# Reshaping a minibinder against a phage protein

A tyrosine stands at the end of a helix in this phage protein, a broad ring beside a stretch of greasy side chains. The starting minibinder, 92 residues long, laid its second helix across that ring and its first helix along the neighbouring surface.

Target sequence: MKYYHVTPVKNMVAIQKDGLKPETFLAENIELARAFAVLYGWSPYALFEVNISSNAVVISDDHNEEYFKALLKTDSAKCYMTFNDIAKENLTLLGVWEFDRP

Starting binder: GSEESRESLLARLQFILPYLENTPNLSRRVLRRIYRRLYKIAEEISPELVPIVDRAEINKEGLIRLAEFFLRYGGGEEFDIPEFLREAFREQ

Predicted structure:
């Protein structure tokens, strides 16, 4: 399964080197991950695609799903947390982006 | 100038306050992230707000009050900052 992780760019090199830690928050799609960067004011942000088994995650309720469904005009805005470390081999850096307002 | 700073402050807050107000349960992780954003906004745009941010409680109610103050400040309300600090945090 593919999941998405967004983070301030200052964390990018450490993640590329060491992977992601347990209990890392993952979004079900890219637009949801970007919406968290907007909420938290993370610009520039790094976006990772995370390729792991669905058995390696649990559904997280540590966000307002209804807020993001309305914001993104979608029927689903699910997030997940990992049980274990995510090895760097399971990560693909999709890019680094900025947004010009919070 | 101060008008440009206030417009930027208003623009940054339009997502923060509704999220705080409409989310019944906010974890410590989310509250700390929003607090850090409000701190950075104060430092970059309106440094006179930093003492107010430093005194805010890091909980839902404290961050709502902080965001509401930022909106009033960005809307052009005149504040005596020392007097506001006494009133805003009298009950804390």
């Amino acid at each position: 399964m593919k999941y998405y992780h967004v983070t301030p760019v200052k964390n990018m090199v450490a993640i590329q080197k060491d992977g992601l830690k347990p209990e890392t928050f993952l979004a079900e799609n890219i637009e949801l991950a970007r919406a968290f960067a907007v909420l938290y004011g993370w610009s520039p942000y790094a976006l990772f695609e995370v390729n792991i088994s669905s058995n390696a995650v649990v559904i997280s309720d540590d966000h307002n799903e209804e807020y993001f469904k309305a914001l993104l005009k979608t029927d689903s805005a699910k997030c997940y947390m990992t049980f274990n470390d995510i090895a760097k081999e399971n990560l693909t850096l999709l890019g680094v982006w900025e947004f010009d307002r919070p | 100038g101060s008008e440009e700073s206030r417009e930027s402050l208003l623009a940054r807050l339009q997502f923060i306050l509704p999220y705080l107000e409409n989310t019944p349960n906010l974890s410590r992780r989310v509250l700390r992230r929003i607090y850090r954003r409000l701190y950075k906004i104060a430092e970059e745009i309106s440094p006179e707000l930093v003492p107010i941010v430093d005194r805010a409680e890091i909980n839902k109610e404290g961050l709502i009050r902080l965001a509401e103050f930022f909106l009033r400040y960005g809307g052009g309300e005149e504040f005596d900052i020392p007097e506001f600090l006494r009133e805003a945090f009298r009950e804390q």

Every structure and binding outcome here came from a model, and none was measured. A script chose the swaps, always in the binder, and each round was compared with the running best.

## Round 1: Arg12His + Tyr19Ile + Arg37Gln

Binder Tyr19 lay against the target's Leu39, Asn64, Tyr67 and Phe68. Arg37 hydrogen-bonded to the target backbone at Val38 and Leu39, while Arg12 only grazed target Pro102.

Computationally, the binder carrying these swaps bound far less favorably than the starting design. No reliable pose emerged. Losing the broad tyrosine ring may have mattered, but no swap was isolated.

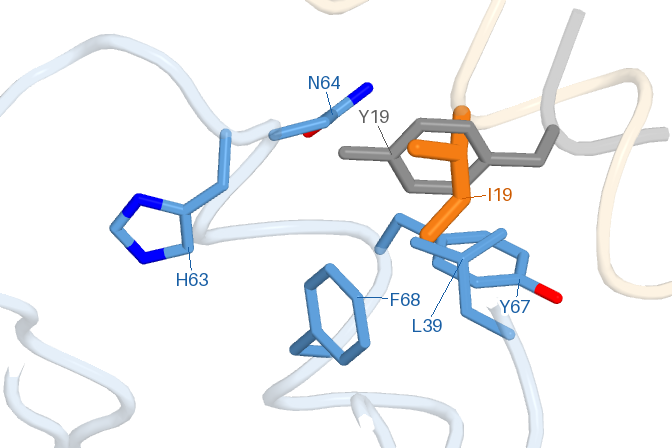
Tyr19Ile near target Leu39, Asn64, Tyr67 and Phe68, with the old side chain gray, the new one orange and target residues blue. The close-ups each come from a single predicted structure, whose polar contacts are dashed; a bond that most other predictions lack is treated as absent in the text.

## Round 2: Tyr19Leu + Arg29Lys

Tyr19 again began in its largely aromatic surroundings. Binder Arg29 rested on target Phe25 and formed a salt bridge with Asp62.

The pair sharply impaired predicted binding, and the model could not place the binder with confidence. Leucine, like isoleucine, is greasy but lacks a flat face, a possible common cause of both results.

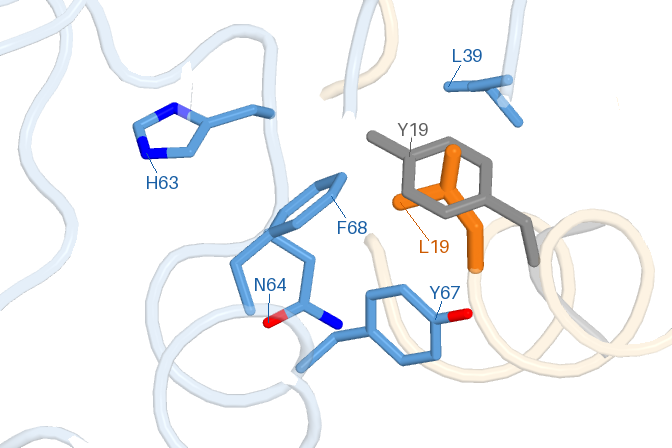
Tyr19Leu near target Leu39, Asn64, Tyr67 and Phe68.

## Round 3: Arg29Gln + Val30Arg

Binder Arg29 still held its salt bridge to target Asp62. Next door, Val30 scarcely reached the target's Tyr40 and Asp62.

Relative to the running best, predicted binding improved greatly, and both swaps were kept. The pose shifted. Arg30 took over the salt bridge, hydrogen-bonded to target Tyr40 and lay against Phe25 and Phe36. Gln29 stayed on Phe25 and bonded to the target backbone at Glu23. Arginine plausibly suited position 30 because its long stem can lie along rings while its charged tip reaches an acid.

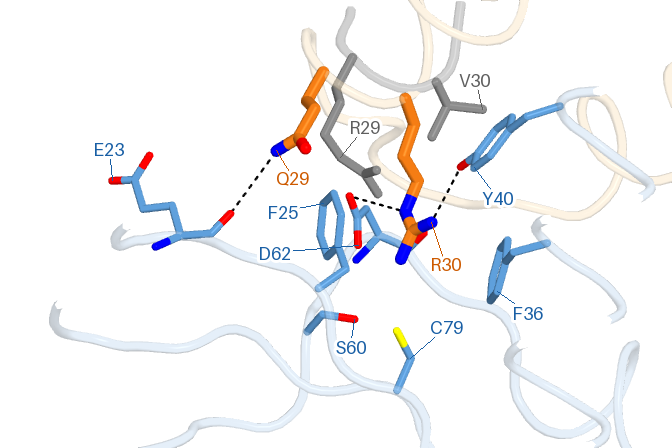
Arg29Gln + Val30Arg near target Glu23, Phe25, Phe36, Tyr40 and Asp62.

## Round 4: Phe15Ser + Pro82Arg

Binder Phe15 now nestled among the target's Val38, Leu39 and Leu71, and Pro82 brushed Leu71.

In the model, this variant bound much less favorably than the running best. Ser15 made only glancing contact with target Tyr67, and Arg82 found no lasting partner. A small polar side chain probably left the hydrophobic patch uncovered.

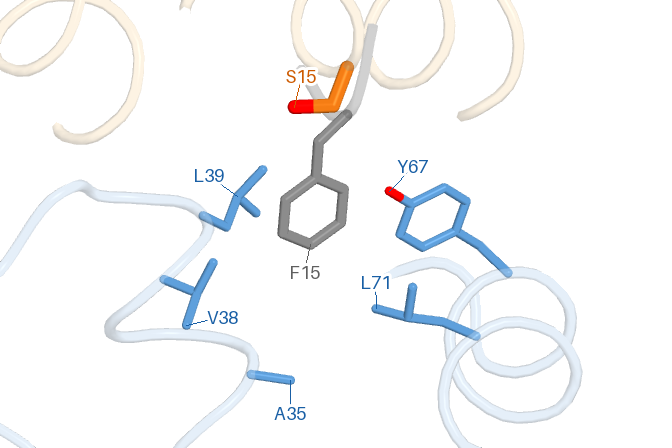
Phe15Ser near target Val38, Leu39, Tyr67 and Leu71.

## Round 5: Ile16Leu + Asn22Arg

Binder Ile16 skimmed target Leu39. Asn22 leaned on target Tyr67 and used its backbone to hydrogen-bond with Asn64.

Together, the swaps impaired predicted binding. Leu16 settled against Leu39, and Arg22 kept the backbone bond but left Tyr67. A long, flexible side chain may fit poorly beside that ring.

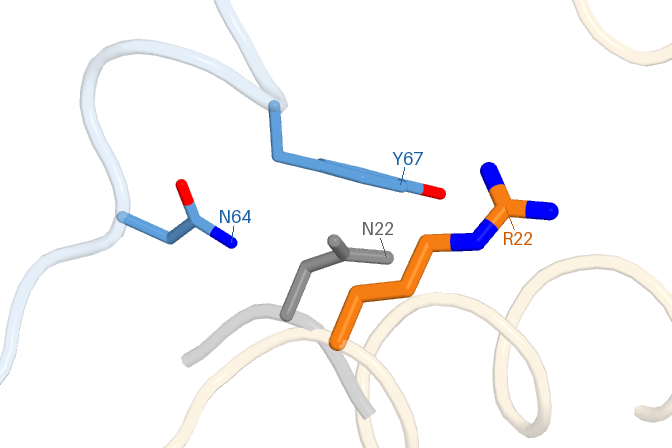
Asn22Arg near target Asn64 and Tyr67.

## Round 6: Arg37Asn + Lys40Arg + Gln92Asn

Binder Arg37 covered the target's Tyr40 and Gly41 and bonded to its backbone at Leu39 and Pro102. Binder Lys40 and Gln92 had no consistent partners.

Predicted binding persisted about unchanged, and the running best stayed. Asn37 preserved all but the Pro102 bond, Arg40 reached the backbone of target Tyr40, and Asn92 grazed Glu98. Small gains and losses may have cancelled.

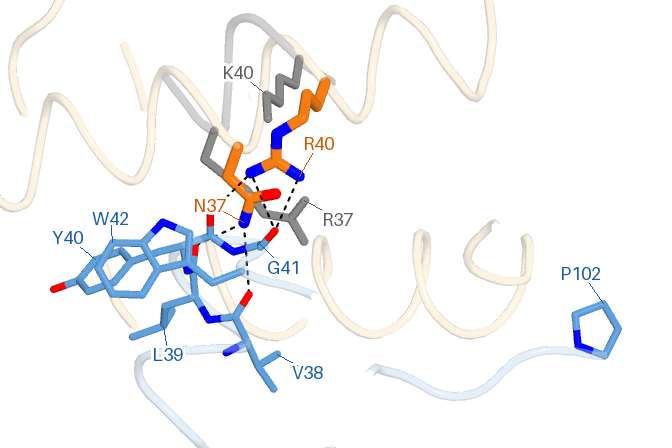
Arg37Asn + Lys40Arg near target Leu39, Tyr40, Gly41 and Pro102.

## Round 7: Ile16Ala + Tyr19Phe + Gln92Asn

Binder Tyr19 sat against target Leu39 and Phe68, Ile16 lightly met Leu39, and Gln92 remained unengaged.

Computationally, this binder bound far less favorably than the running best. Phe19 kept both partners and added target Phe36, while Ala16 and Asn92 behaved much like their predecessors. Elsewhere, binder Asn22 left target Tyr67 and Ile34 left Leu39. The contacts did not explain so large a drop.

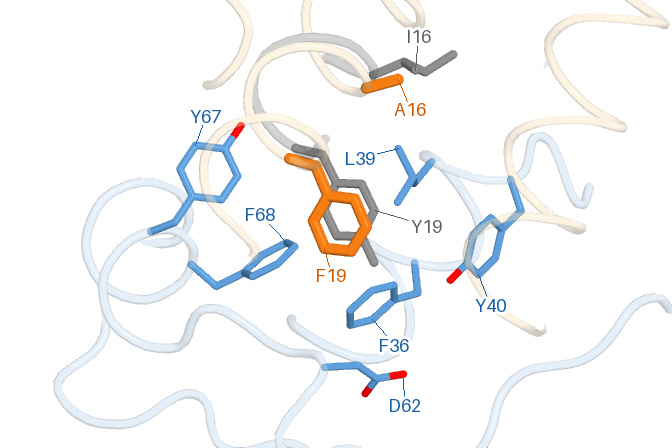
Ile16Ala + Tyr19Phe near target Phe36, Leu39 and Phe68.

## Round 8: Arg33Val + Ile81Tyr + Arg90Asn

Binder Arg33 stretched over the target's Tyr40 and Trp42, Ile81 touched Leu71, and Arg90 formed a salt bridge with Asp100.

The combination severely impaired predicted binding and yielded no trustworthy pose. Valine cannot span aromatic rings as arginine can, but a bulkier residue at 81 or the lost charge at 90 could equally have been responsible.

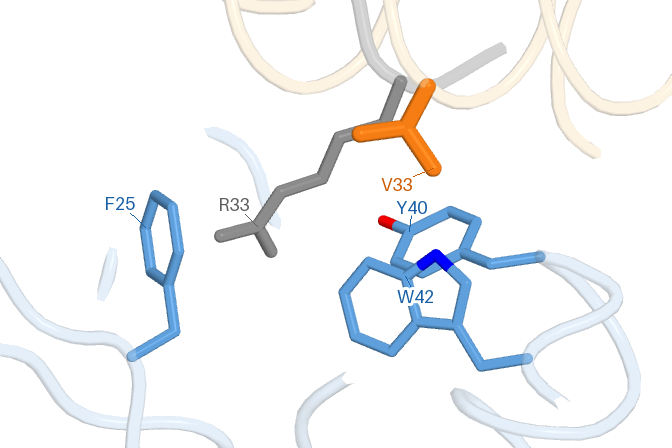
Arg33Val near target Phe25, Tyr40 and Trp42.

## Round 9: Ser8Asn + Arg30Met

Binder Ser8 rested against target Arg101. Arg30 tied together the target's Phe25, Phe36, Tyr40 and Asp62.

Predicted binding deteriorated steeply, with no dependable pose. Methionine offers a greasy stem without the charged, hydrogen-bonding tip. That suggested the tip mattered, although Asn8 may have contributed.

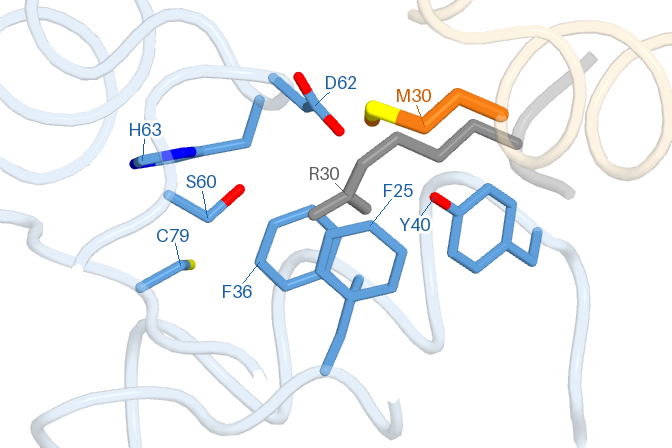
Arg30Met near target Phe25, Phe36, Tyr40 and Asp62.

## Round 10: Arg12Glu + Pro18Gly + Asn22Ser

Binder Arg12 hovered at the edge of target Arg101 and Pro102. Pro18 and Asn22 both leaned on target Tyr67.

The modelled binder bound more favorably than the running best, and all three swaps carried forward. Glu12 lightly met the target's Val38, Leu39 and Gly41, Gly18 largely released Tyr67, and Ser22 kept asparagine's contacts. Binder Phe15 gained target Phe68, and Tyr19 gained a backbone bond to Tyr67. Removing a positive charge near Arg101 may have helped, as may removing a proline from the helix.

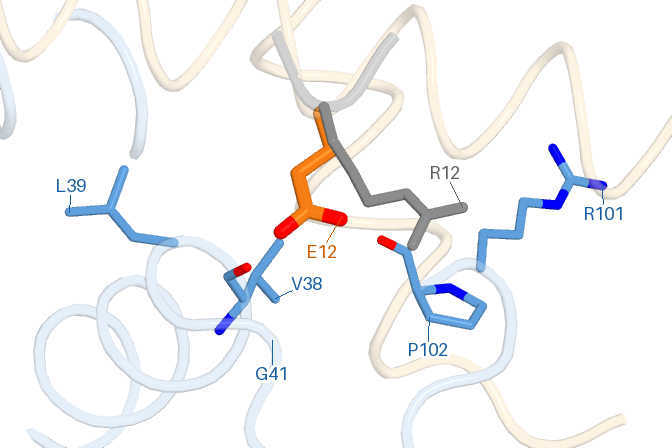
Arg12Glu near target Val38, Leu39, Gly41, Arg101 and Pro102.

## Round 11: Ser5Arg + Glu91Asn

Binder Ser5 had no stable target contact, and Glu91 just reached target Asp100.

This pair improved predicted binding and joined the running best. Arg5 lay against the target's final residue, Pro102, and bonded to its backbone, despite the like charge of nearby Arg101. Asn91 settled against Asp100 and bonded to it through its own backbone. Plausibly, the new positive charge suited the target's chain end, while a neutral residue sat more easily beside its aspartate.

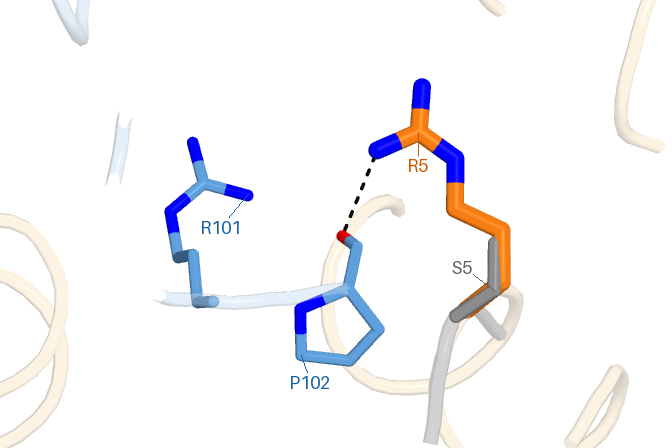
Ser5Arg near target Arg101 and Pro102.

## Round 12: Arg5Met + Ile34Val + Pro82Gln

Binder Arg5 held target Pro102, Ile34 pressed on Tyr40, and Pro82 now rested on Leu71.

Predicted binding deteriorated. Met5 and Val34 each retained only faint contact, and Asn91 lost target Asp100. Gln82 stayed on Leu71 and added a bond to the target backbone at Ala70, apparently too little to compensate.

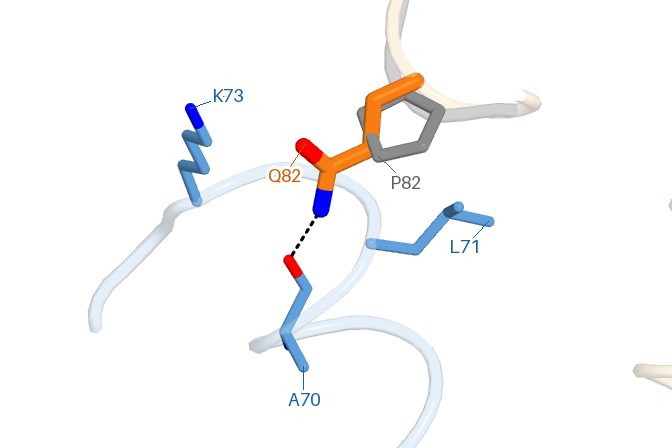
Pro82Gln near target Ala70, Leu71 and Lys73.

## Round 13: Gln14Ala + Gln92Asn

Binder Gln14 had no regular partner. Gln92 had by now engaged the target, lying on Trp97 and hydrogen-bonding to Tyr45 and the backbone of Glu98.

Computationally, this variant bound far less favorably than the running best. Ala14 stayed clear of the target. Asn92 bonded to Tyr45 and Trp97 but missed Glu98, while binder Asn91 lost Asp100 and Tyr19 lost its bond to Tyr67. The shorter amide may have displaced the binder's tail. The same swap had been part of a neutral result in round 6, before Gln92 engaged.

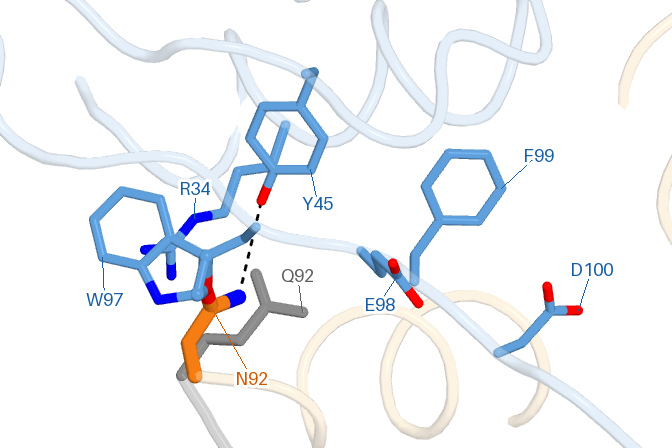
Gln92Asn near target Tyr45, Trp97, Glu98 and Asp100.

## Round 14: Ser27Glu + Arg37Gln

Binder Ser27 hydrogen-bonded to target Asp62, and Arg37 covered Tyr40 and Gly41.

These swaps impaired predicted binding. Gln37 preserved arginine's contacts. Glu27 reached target Phe25 and bonded to Asp62 through its backbone, but brought its negative charge close to that acid. Repulsion seemed the likelier cause.

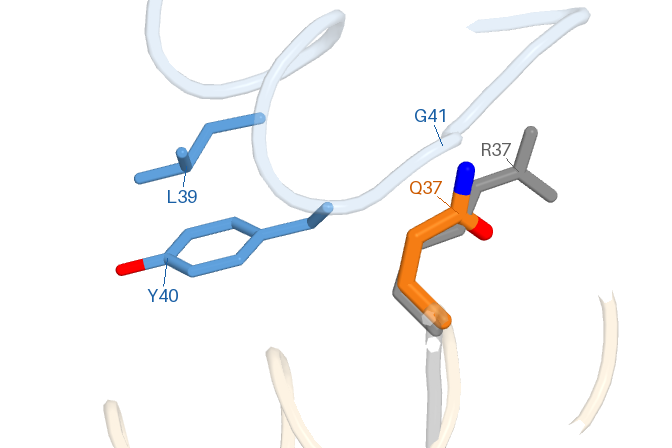
Arg37Gln near target Leu39, Tyr40 and Gly41.

## Round 15: Arg37Lys + Pro82Gly + Gln92Leu

Binder Arg37 lay over target Tyr40 and Gly41, Pro82 met Leu71, and Gln92 bridged Tyr45, Trp97 and Glu98.

Relative to the running best, predicted binding deteriorated greatly. Lys37 kept its partners but approached the positive target Arg101, and Gly82 nearly lost Leu71. Leu92 touched the target's Arg34 and Trp97 without glutamine's hydrogen bonds. Any of these changes could have contributed.

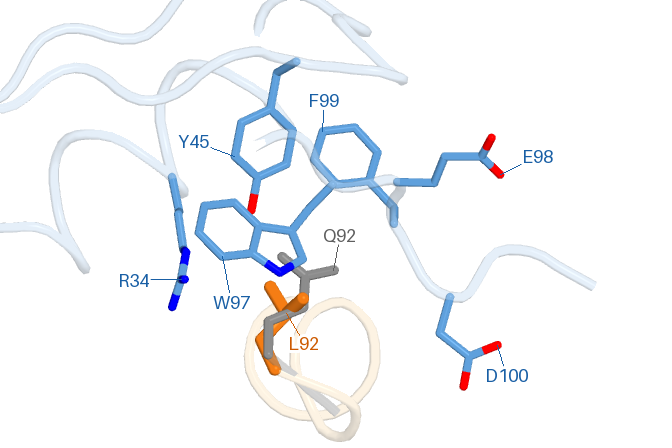
Gln92Leu near target Arg34, Tyr45, Trp97 and Glu98.

## Round 16: Glu4Asp + Leu26Ala

Binder Glu4 rested on target Pro102, and Leu26 grazed Asp62.

The modelled binder bound comparably to the running best, so neither swap was kept. Asp4 and Ala26 reproduced the old contacts, suggesting that these peripheral positions tolerated shorter side chains.

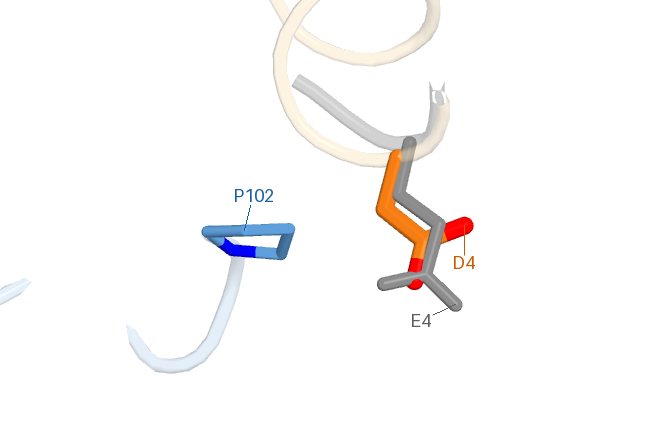
Glu4Asp beside target Pro102.

## Round 17: Glu12Ile + Phe15Asn

In the running best, binder Glu12 formed a salt bridge with target Arg101. Phe15 sat among the target's Val38, Leu39, Phe68 and Leu71.

The pair sharply impaired predicted binding, and the pose shifted. Ile12 only brushed target Pro102, and Asn15 only brushed Tyr67. As with serine, a polar residue at 15 abandoned the hydrophobic patch, and the lost salt bridge probably added to the cost.

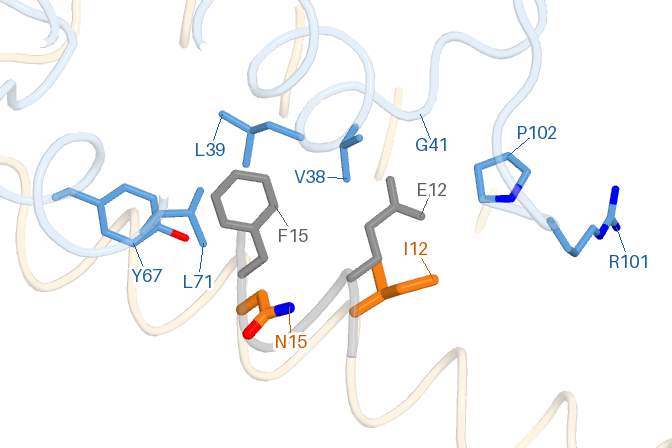
Glu12Ile + Phe15Asn near target Val38, Leu39, Tyr67, Leu71, Arg101 and Pro102.

## The final design

The overall best came from round 11 and carried Ser5Arg + Arg12Glu + Pro18Gly + Asn22Ser + Arg29Gln + Val30Arg + Glu91Asn. It was predicted to bind far better than the start, with a confidently modelled interface.

Final binder: GSEERRESLLAELQFILGYLESTPNLSRQRLRRIYRRLYKIAEEISPELVPIVDRAEINKEGLIRLAEFFLRYGGGEEFDIPEFLREAFRNQ

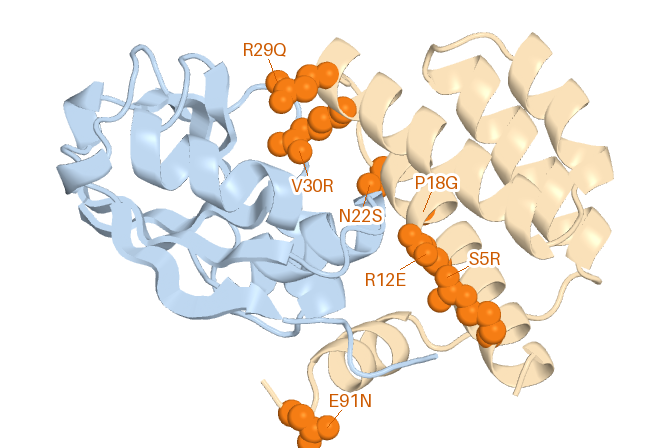
The whole final complex, with the target pale blue, the binder pale orange and side chains that differ from the start as orange spheres.

## What this target wants

Swaps always came in groups, so preferences at single positions remain inferences. The predictions favored large rings over the target's hydrophobic patch of Val38, Leu39, Phe68 and Leu71, supplied by binder Phe15 and Tyr19. Every variant replacing either fared far worse, even the one with phenylalanine at 19. Binder Ile81, Pro82 and Leu85 added cover over Leu71.

Around the target's Tyr40 and Asp62, the predictions favored arginine at binder position 30, which combined ring contacts with a salt bridge. Gln29, Arg33 and Ile34 covered the surrounding aromatics, and a small, neutral Ser27 bonded to Asp62.

Near the target's chain end, they favored Arg5 at Pro102, Glu12 opposite Arg101, a neutral Asn91 beside Asp100, and Gln92 reaching Tyr45 and Glu98.

They argued against small polar residues at 15, an acid beside target Asp62, an uncharged residue at 30, and a shorter or greasy replacement for an engaged Gln92. Binder positions 4 and 26 appeared to leave room for variation.